The target was the ribonuclease VapC from Rhizobium: MRVIDSSAWIEWLTKSAAGTRLQAEIPERDQCIVPTIVQLELSKWLAREKDEEAVDSFIAYTATCMVVSLDTTLARRAAEISAAHKLATADAIIYATAERHDADILTCDAHFKDLERVIYIDKKD

The starting design was a 63-residue minibinder: MALSREERRERAKRILLRLAAEAAELDDEEDIRAVFRRALERGEMGYFSMMLFEDAVLSSKRQ

A model of the two together, with the target as the first chain:
Amino acid sequence: MRVIDSSAWIEWLTKSAAGTRLQAEIPERDQCIVPTIVQLELSKWLAREKDEEAVDSFIAYTATCMVVSLDTTLARRAAEISAAHKLATADAIIYATAERHDADILTCDAHFKDLERVIYIDKKD
Amino acid sequence: MALSREERRERAKRILLRLAAEAAELDDEEDIRAVFRRALERGEMGYFSMMLFEDAVLSSKRQ
């Protein structure tokens, strides 16, 4: 099981150098966990940078994955993780989601770099 | 006639699942790419959708 965070989605969808390196790490749909905060962030980004068809296609694709909503238990755990690791709210929710499902996190965001469960792909390479 | 947001997303999901099933029977990367290229040519999806679905399917095959 693997969570793809928003930074990795963006690199993959733009086919950047980092996105090309990410290709081998992209899980099959039934092994892909999608926190709804990632759907929020990508919907905003795609609506701004692409169009509504892109948003609709991203949501349709992620609907074939394991979508995980932010519930009370997960929200409480994310608050603890945010404080402990100095992560922004969205990143803490993503980390808590991966922790709950015993999953790793595929990311290009350096704030995750040294944490457990993280597969970090550096953007500049 | 304009589809609602929910109807567009449900249509996109049905198309993805059908094309993924077609591609699952293929081994050659170029044959898989052709499945999605033909869907684009038939007007079933736009360029962004084709690229996303194709890359996702090819990523699964390379594991």
């Amino acid at each position: 099981m693997r969570v793809i965070d928003s930074s990795a989605w963006i690199e993959w969808l733009t086919k950047s150098a980092a996105g090309t390196r990410l290709q081998a790490e992209i899980p099959e749909r039934d092994q892909c966990i999608v926190p709804t905060i990632v759907q929020l962030e990508l919907s905003k980004w795609l609506a701004r940078e692409k169009d509504e068809e892109a948003v609709d296609s991203f949501i349709a694709y992620t609907a074939t994955c394991m979508v995980v909503s932010l519930d009370t238990t997960l929200a409480r755990r994310a608050a603890e993780i945010s404080a402990a690791h100095k992560l922004a709210t969205a990143d803490a929710i993503i980390y808590a989601t991966a922790e709950r499902h015993d999953a790793d996190i595929l990311t290009c965001d350096a704030h995750f770099k040294d944490l457990e469960r993280v597969i970090y792909i550096d953007k500049k390479d | 006639m304009a589809l609602s947001r929910e109807e567009r997303r449900e249509r996109a999901k049905r198309i993805l699942l059908r094309l993924a099933a077609e591609a699952a029977e293929l081994d050659d990367e170029e044959d898989i790419r052709a499945v999605f290229r033909r869907a684009l040519e038939r007007g079933e999806m736009g360029y962004f959708s084709m690229m996303l679905f194709e890359d996702a399917v090819l990523s699964s095959k390379r594991q």

The site was mostly helical. The binder's helix 1 lay against target Asp56, Ile59, Tyr61 and Thr64. Its helix 3 crossed a nonpolar patch that included target Trp12, Leu13, Leu46 and Tyr61, and met the target's polar Lys15, Glu28, Glu53 and Ser57.

All structures and binding effects described here were computed, and none was measured. Each candidate made one replacement in the template, meaning the best binder up to that point.

## Candidate 1: S59R

Binder Ser59, in helix 3, only grazed target Gln23 and Ile26. With S59R in place, the target was predicted to be engaged worse than by the template, which was retained. The candidate could not be placed reliably, so no contacts explained the loss.

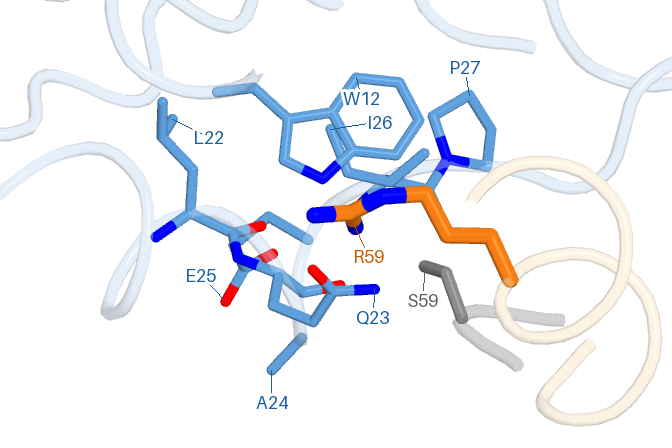
S59R overlaid on the template's pose near target Gln23 and Ile26, with the old side chain gray, the new one orange and target residues blue. Each close-up shows one of several predicted models, with close polar atoms joined by dashes; the text follows the consensus of the predictions, so the two can differ.

## Candidate 2: F48Y

Binder Phe48, in helix 3, rested against target Leu13, Leu46, Ala54 and Ser57. The F48Y variant brought no predicted gain or loss and was set aside. Tyr48 kept only target Ala54 of those partners, but touched and hydrogen-bonded to target Lys50, while binder Leu52 reached target Leu13. These gains may have offset the lost packing.

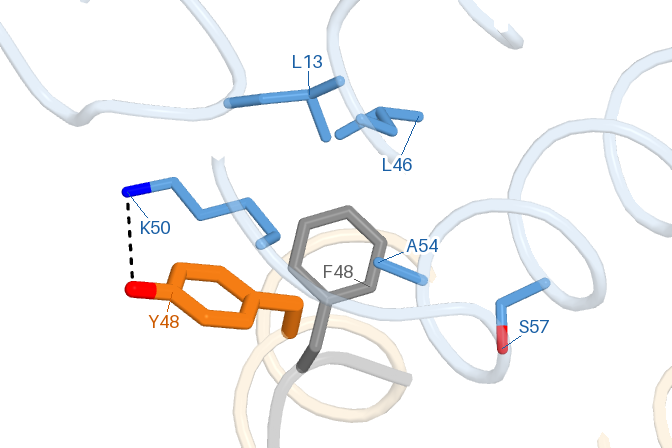
F48Y with target Leu13, Leu46, Lys50, Ala54 and Ser57.

## Candidate 3: Q63F

Gln63, the binder's last residue, brushed target Ala24 and Glu28. Q63F made the binder no different in predicted affinity, and the template stood. Phe63 found no lasting contact, suggesting that this terminal loop offered a ring little to rest on.

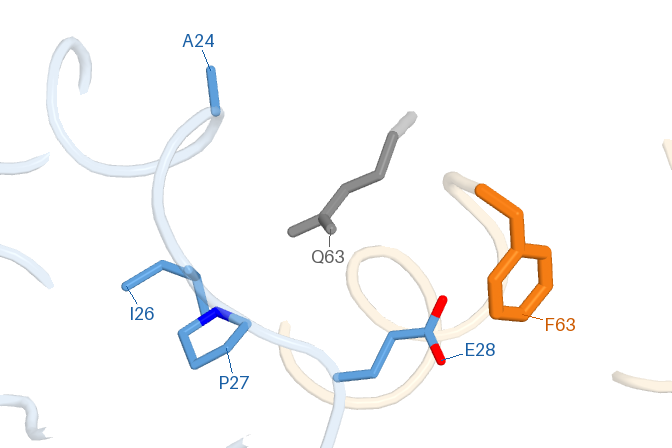
Q63F near target Ala24, Ile26 and Glu28.

## Candidate 4: R9H

Binder Arg9, in helix 1, lay against target Asp56 and Ile59 and formed a salt bridge with the aspartate. With R9H in place, modelled binding matched that of the template, which stayed. His9 kept both partners and hydrogen-bonded to target Asp56, so the salt bridge appeared replaceable.

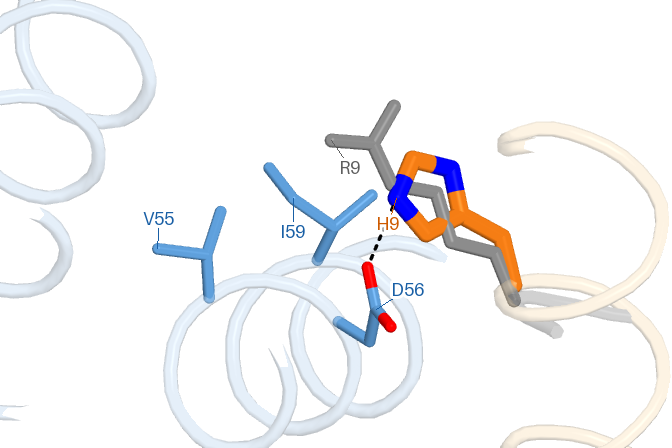
R9H beside target Asp56 and Ile59.

## Candidate 5: L52F

Binder Leu52, in helix 3, contacted target Ser57. The L52F variant was a keeper, predicted to bind far better, and became the template. Phe52 packed among target Trp9, Trp12, Leu13, Phe58 and Tyr61, while binder Phe48 exchanged target Ser57 for Lys50. The larger, flat ring probably filled an aromatic pocket that leucine had left largely empty, shielding nonpolar surface from water.

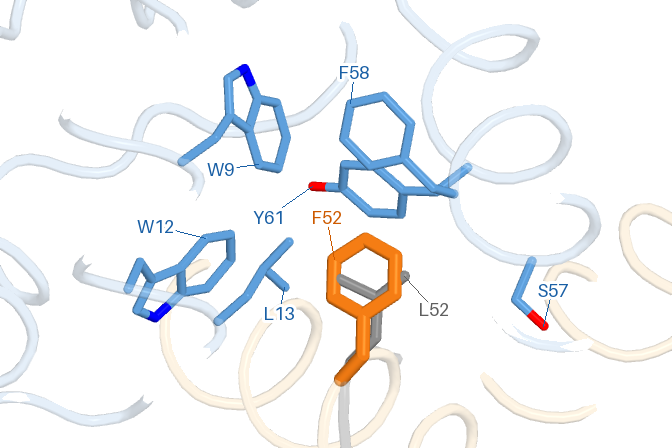
L52F with target Trp9, Trp12, Leu13, Phe58 and Tyr61.

## Candidate 6: F48Y

Binder Phe48 now touched target Leu13, Leu46, Lys50 and Ala54. In this setting, F48Y made predicted binding far worse and was dropped. No trustworthy pose emerged. Perhaps the seated Phe52 left less freedom to accommodate a hydroxyl. The same replacement had been neutral alongside binder Leu52, so its effect depended on its neighbours.

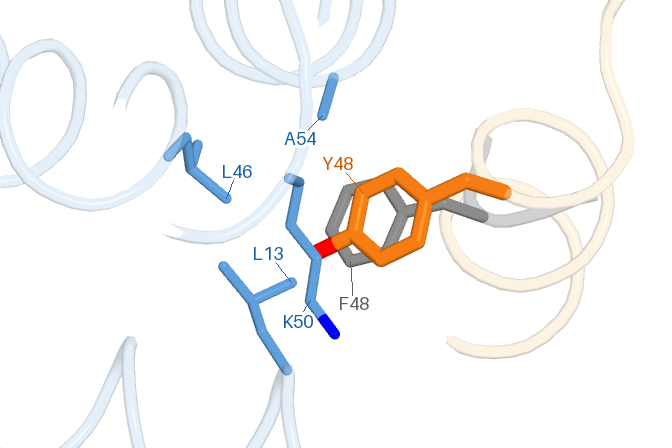
F48Y with target Leu13, Leu46, Lys50 and Ala54.

## Candidate 7: F52I

Binder Phe52 sat in the pocket lined by target Trp9, Trp12, Leu13, Phe58 and Tyr61. With F52I in place, predicted engagement was far worse than with the template, so phenylalanine stayed. The complex was too uncertain to interpret, but the shorter, branched isoleucine presumably could not reach as the ring had.

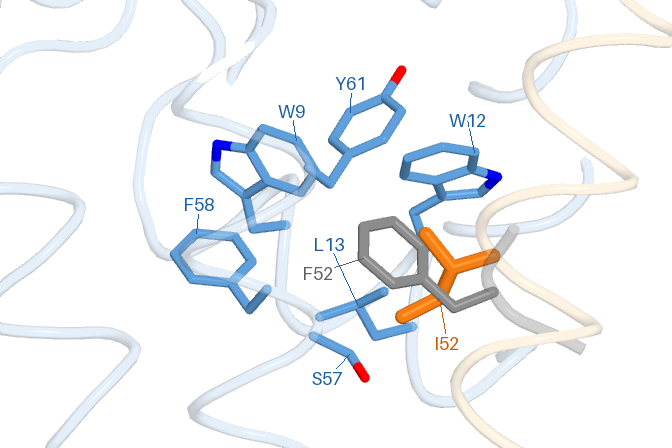
F52I with target Trp9, Trp12, Leu13, Phe58 and Tyr61.

## Candidate 8: R9I

Binder Arg9 still paired with target Asp56 and leaned on target Ile59. The R9I variant was expected to bind better and was kept as the new template. Ile9 gave up the salt bridge, retained both neighbours and added target Ala60; elsewhere, binder Asp55 lost its packing against target Trp12. Since histidine had been neutral in an earlier template, the benefit probably came from nonpolar packing rather than simply from removing arginine.

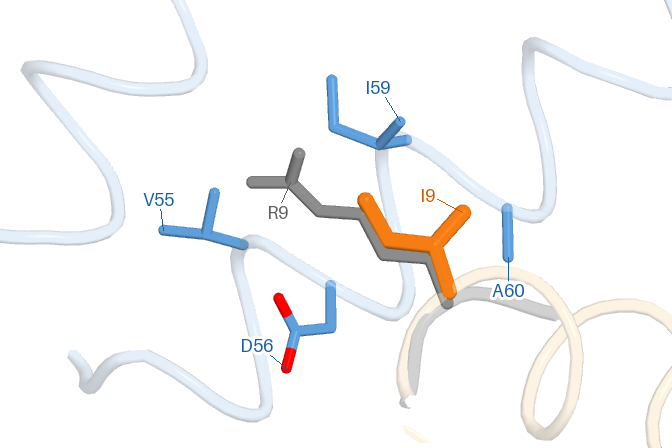
R9I beside target Asp56, Ile59 and Ala60.

## Candidate 9: S59N

In this template, binder Ser59 hydrogen-bonded to the backbone of target Gln23. S59N made the binder better in predicted affinity and was carried forward. Asn59 preserved that bond and also packed against the same residue. A modestly longer polar side chain seemed to fit where the much longer arginine, tried in the starting design, had not.

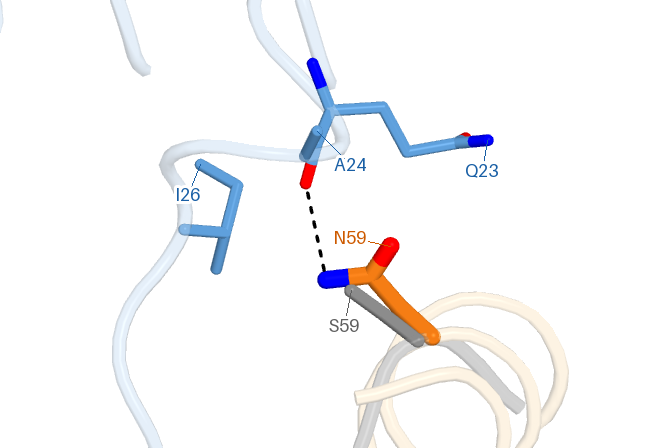
S59N near target Gln23, Ala24 and Ile26.

## Candidate 10: D55S

Binder Asp55, in helix 3, formed a salt bridge with target Lys15. With D55S in place, the target was predicted to be held about as well as by the template, which was unchanged. Ser55 hydrogen-bonded to the same lysine, apparently an adequate substitute for the charge pair.

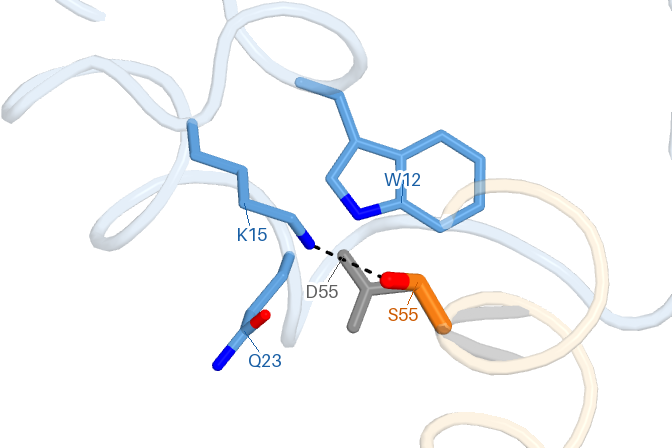
D55S with target Trp12, Lys15 and Gln23.

## Candidate 11: K13E

Binder Lys13, in helix 1, rested on target Thr64. The K13E variant showed neither gain nor loss in computed binding and was not adopted. Glu13 touched the same threonine, although binder Leu17 no longer did. Tolerance of a charge reversal suggested that charge mattered little here.

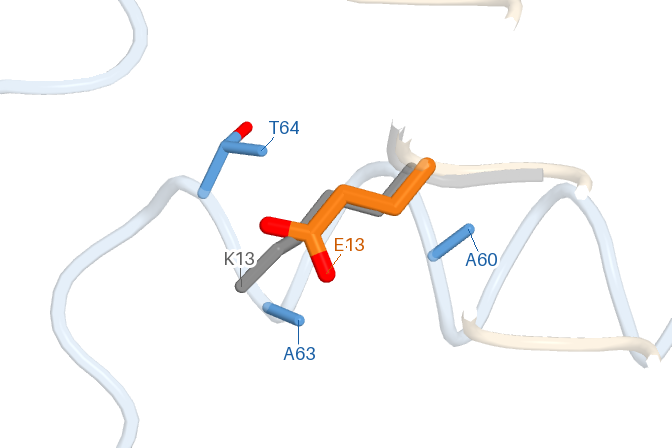
K13E near target Ala60, Ala63 and Thr64.

## Candidate 12: K13M

Binder Lys13, still against target Thr64, was next exchanged for an uncharged chain. K13M made no appreciable difference to predicted binding, and lysine remained. Met13 also met the threonine, so this contact seemed to need only a side chain that could reach it.

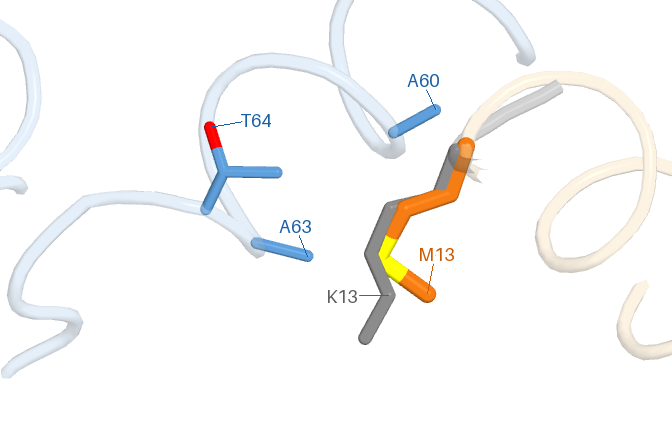
K13M near target Ala60, Ala63 and Thr64.

## Candidate 13: R8N

Binder Arg8, in helix 1, packed against target Asp56 and formed a salt bridge with it. With R8N in place, modelled engagement was level with the template, which stood. Asn8 scarcely reached the aspartate, while binder Met45 met target Glu53 and binder Asn59 bonded to the backbone of target Ile26. Either the bridge contributed little or these shifts compensated.

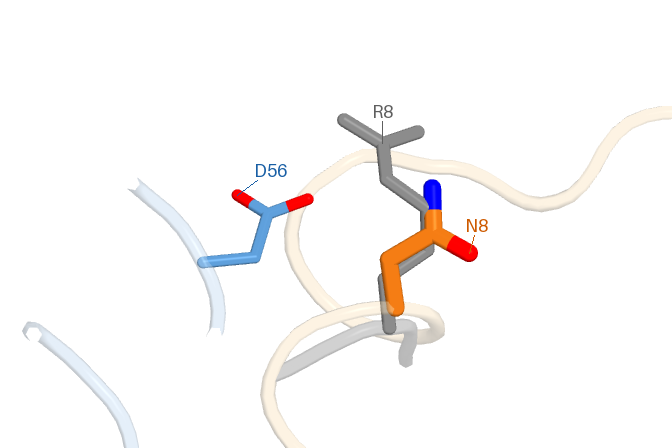
R8N beside target Asp56.

## Candidate 14: R5M

Binder Arg5, in helix 1, formed a salt bridge with target Glu52. The R5M variant neither gained nor lost predicted affinity and was left behind. Met5 had no stable partner on the target. Water competes for exposed charges, which may explain why losing this pair cost so little.

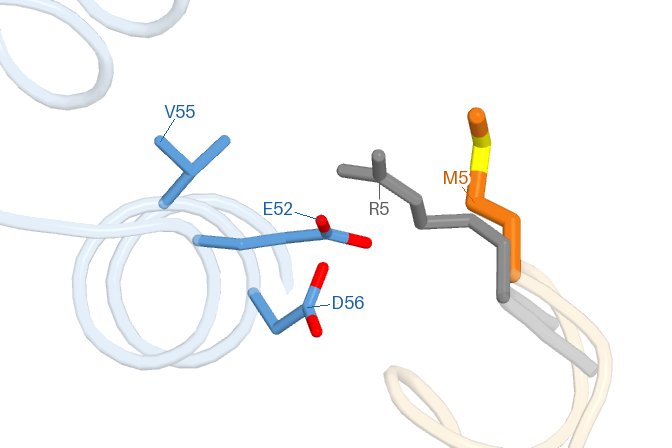
R5M near target Glu52, Val55 and Asp56.

## Candidate 15: R8K

This replacement shortened binder Arg8, the partner of target Asp56, while preserving its charge. R8K left the binder's expected affinity about the same and was not kept. Lys8 only skimmed the aspartate, and binder Arg5 now packed against it. As with asparagine, the Arg8 bridge appeared dispensable.

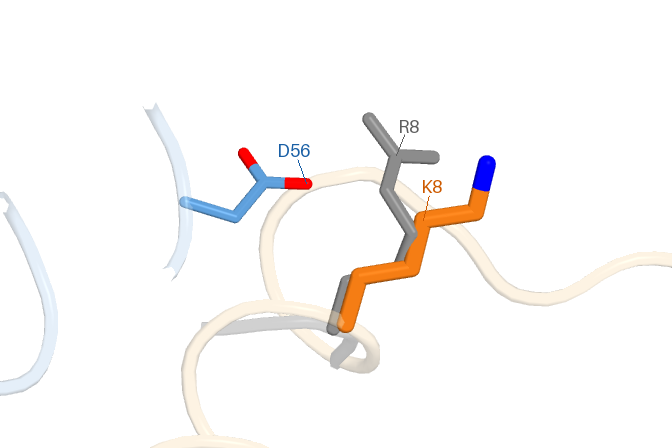
R8K beside target Asp56.

## Candidate 16: Q63K

Binder Gln63 still made only glancing contact with target Ala24 and Glu28. With Q63K in place, predicted binding was comparable to the template's, so glutamine stayed. Lys63 hydrogen-bonded to the backbone of target Ile26, but such a bond from a presumably mobile chain end may have been worth little.

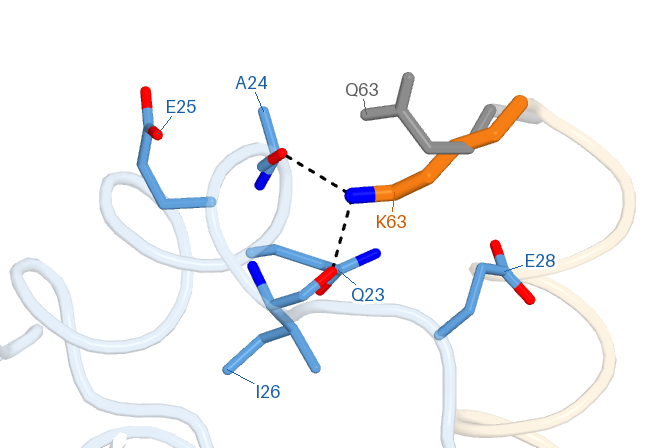
Q63K near target Ala24, Ile26 and Glu28.

## Candidate 17: F53Q

Binder Phe53, in helix 3, lay against target Ser57. The F53Q variant was one to drop, with far worse predicted binding. It had no dependable pose, and the modest original contact did not explain so large a loss. The ring may have supported the binder's fold or helped position neighbouring Phe52.

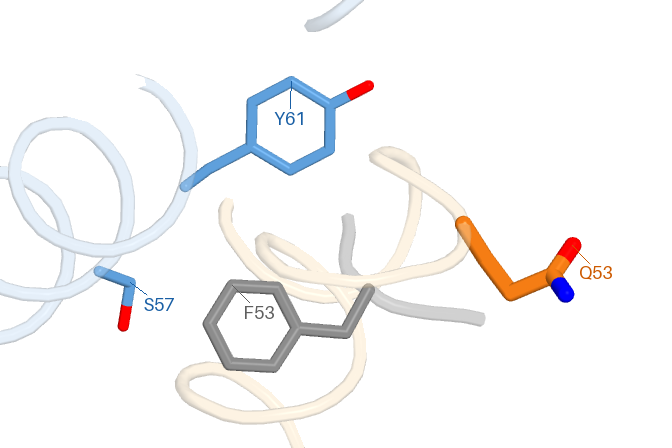
F53Q with target Ser57 and Tyr61.

## Candidate 18: F52W

Binder Phe52 contacted target Trp9, Trp12, Leu13, Phe58 and Tyr61. F52W made computed binding far worse and was rejected. Trp52 retained target Leu13, Phe58 and Tyr61 but lost both target tryptophans, although binder Phe53 gained target Tyr61. The bulkier double ring probably could not seat in the same way, so shape seemed to matter as well as aromatic character.

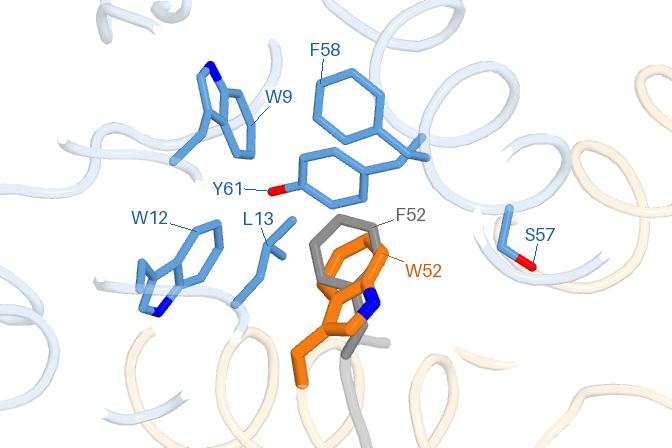
F52W with target Trp9, Trp12, Leu13, Phe58 and Tyr61.

## Candidate 19: Q63R

Binder Gln63 hardly touched target Ala24 and Glu28. With Q63R in place, the target was predicted to be engaged about as well as by the template, which was retained. Arg63 packed against target Glu28, formed a salt bridge with it and hydrogen-bonded to the backbone of target Ile26. The cost of ordering a flexible terminus and shedding water may have cancelled these additions.

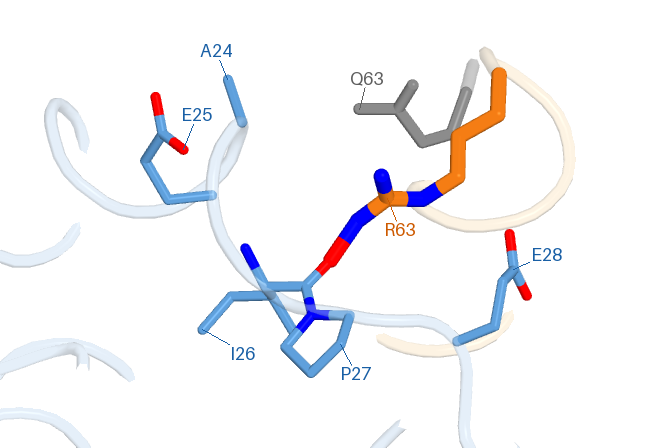
Q63R near target Ala24, Ile26 and Glu28.

## The best design and the target's preferences

The best design carried R9I+L52F+S59N and was predicted to bind far better than the start: MALSREERIERAKRILLRLAAEAAELDDEEDIRAVFRRALERGEMGYFSMMFFEDAVLNSKRQ

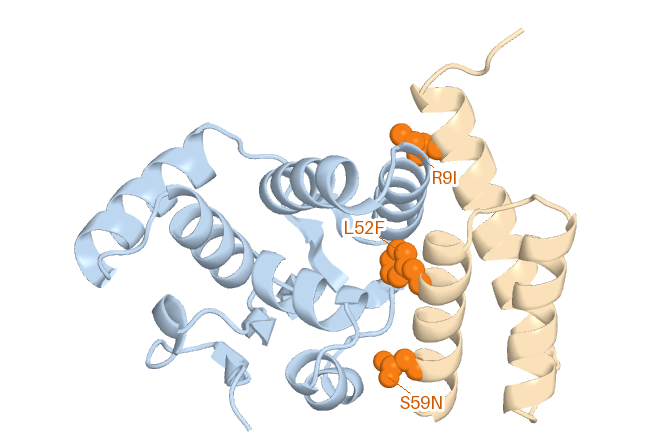
The final complex, with the target pale blue, the binder pale orange and the side chains of R9I+L52F+S59N as orange spheres.

The predictions favored an aromatic core on binder helix 3. Position 52 needed phenylalanine for the pocket formed by target Trp9, Trp12, Leu13, Phe58 and Tyr61; leucine, isoleucine and tryptophan all fared far worse. Beside it, they favored binder Phe48 against target Leu13 and Leu46, and binder Phe53 against target Ser57. With Phe52 present, tyrosine at binder position 48 and glutamine at 53 were choices to avoid.

Around that core, the predictions preferred nonpolar isoleucine at binder position 9, against target Ile59 and Ala60. At binder position 59 they preferred a compact polar asparagine, bonded to the backbone of target Gln23, and disfavored arginine. Binder positions 5, 8, 13, 55 and 63 tolerated every replacement tried, even when a salt bridge was lost or added. Overall, the predictions favored closely fitted side chains over extra charge pairs at the rim.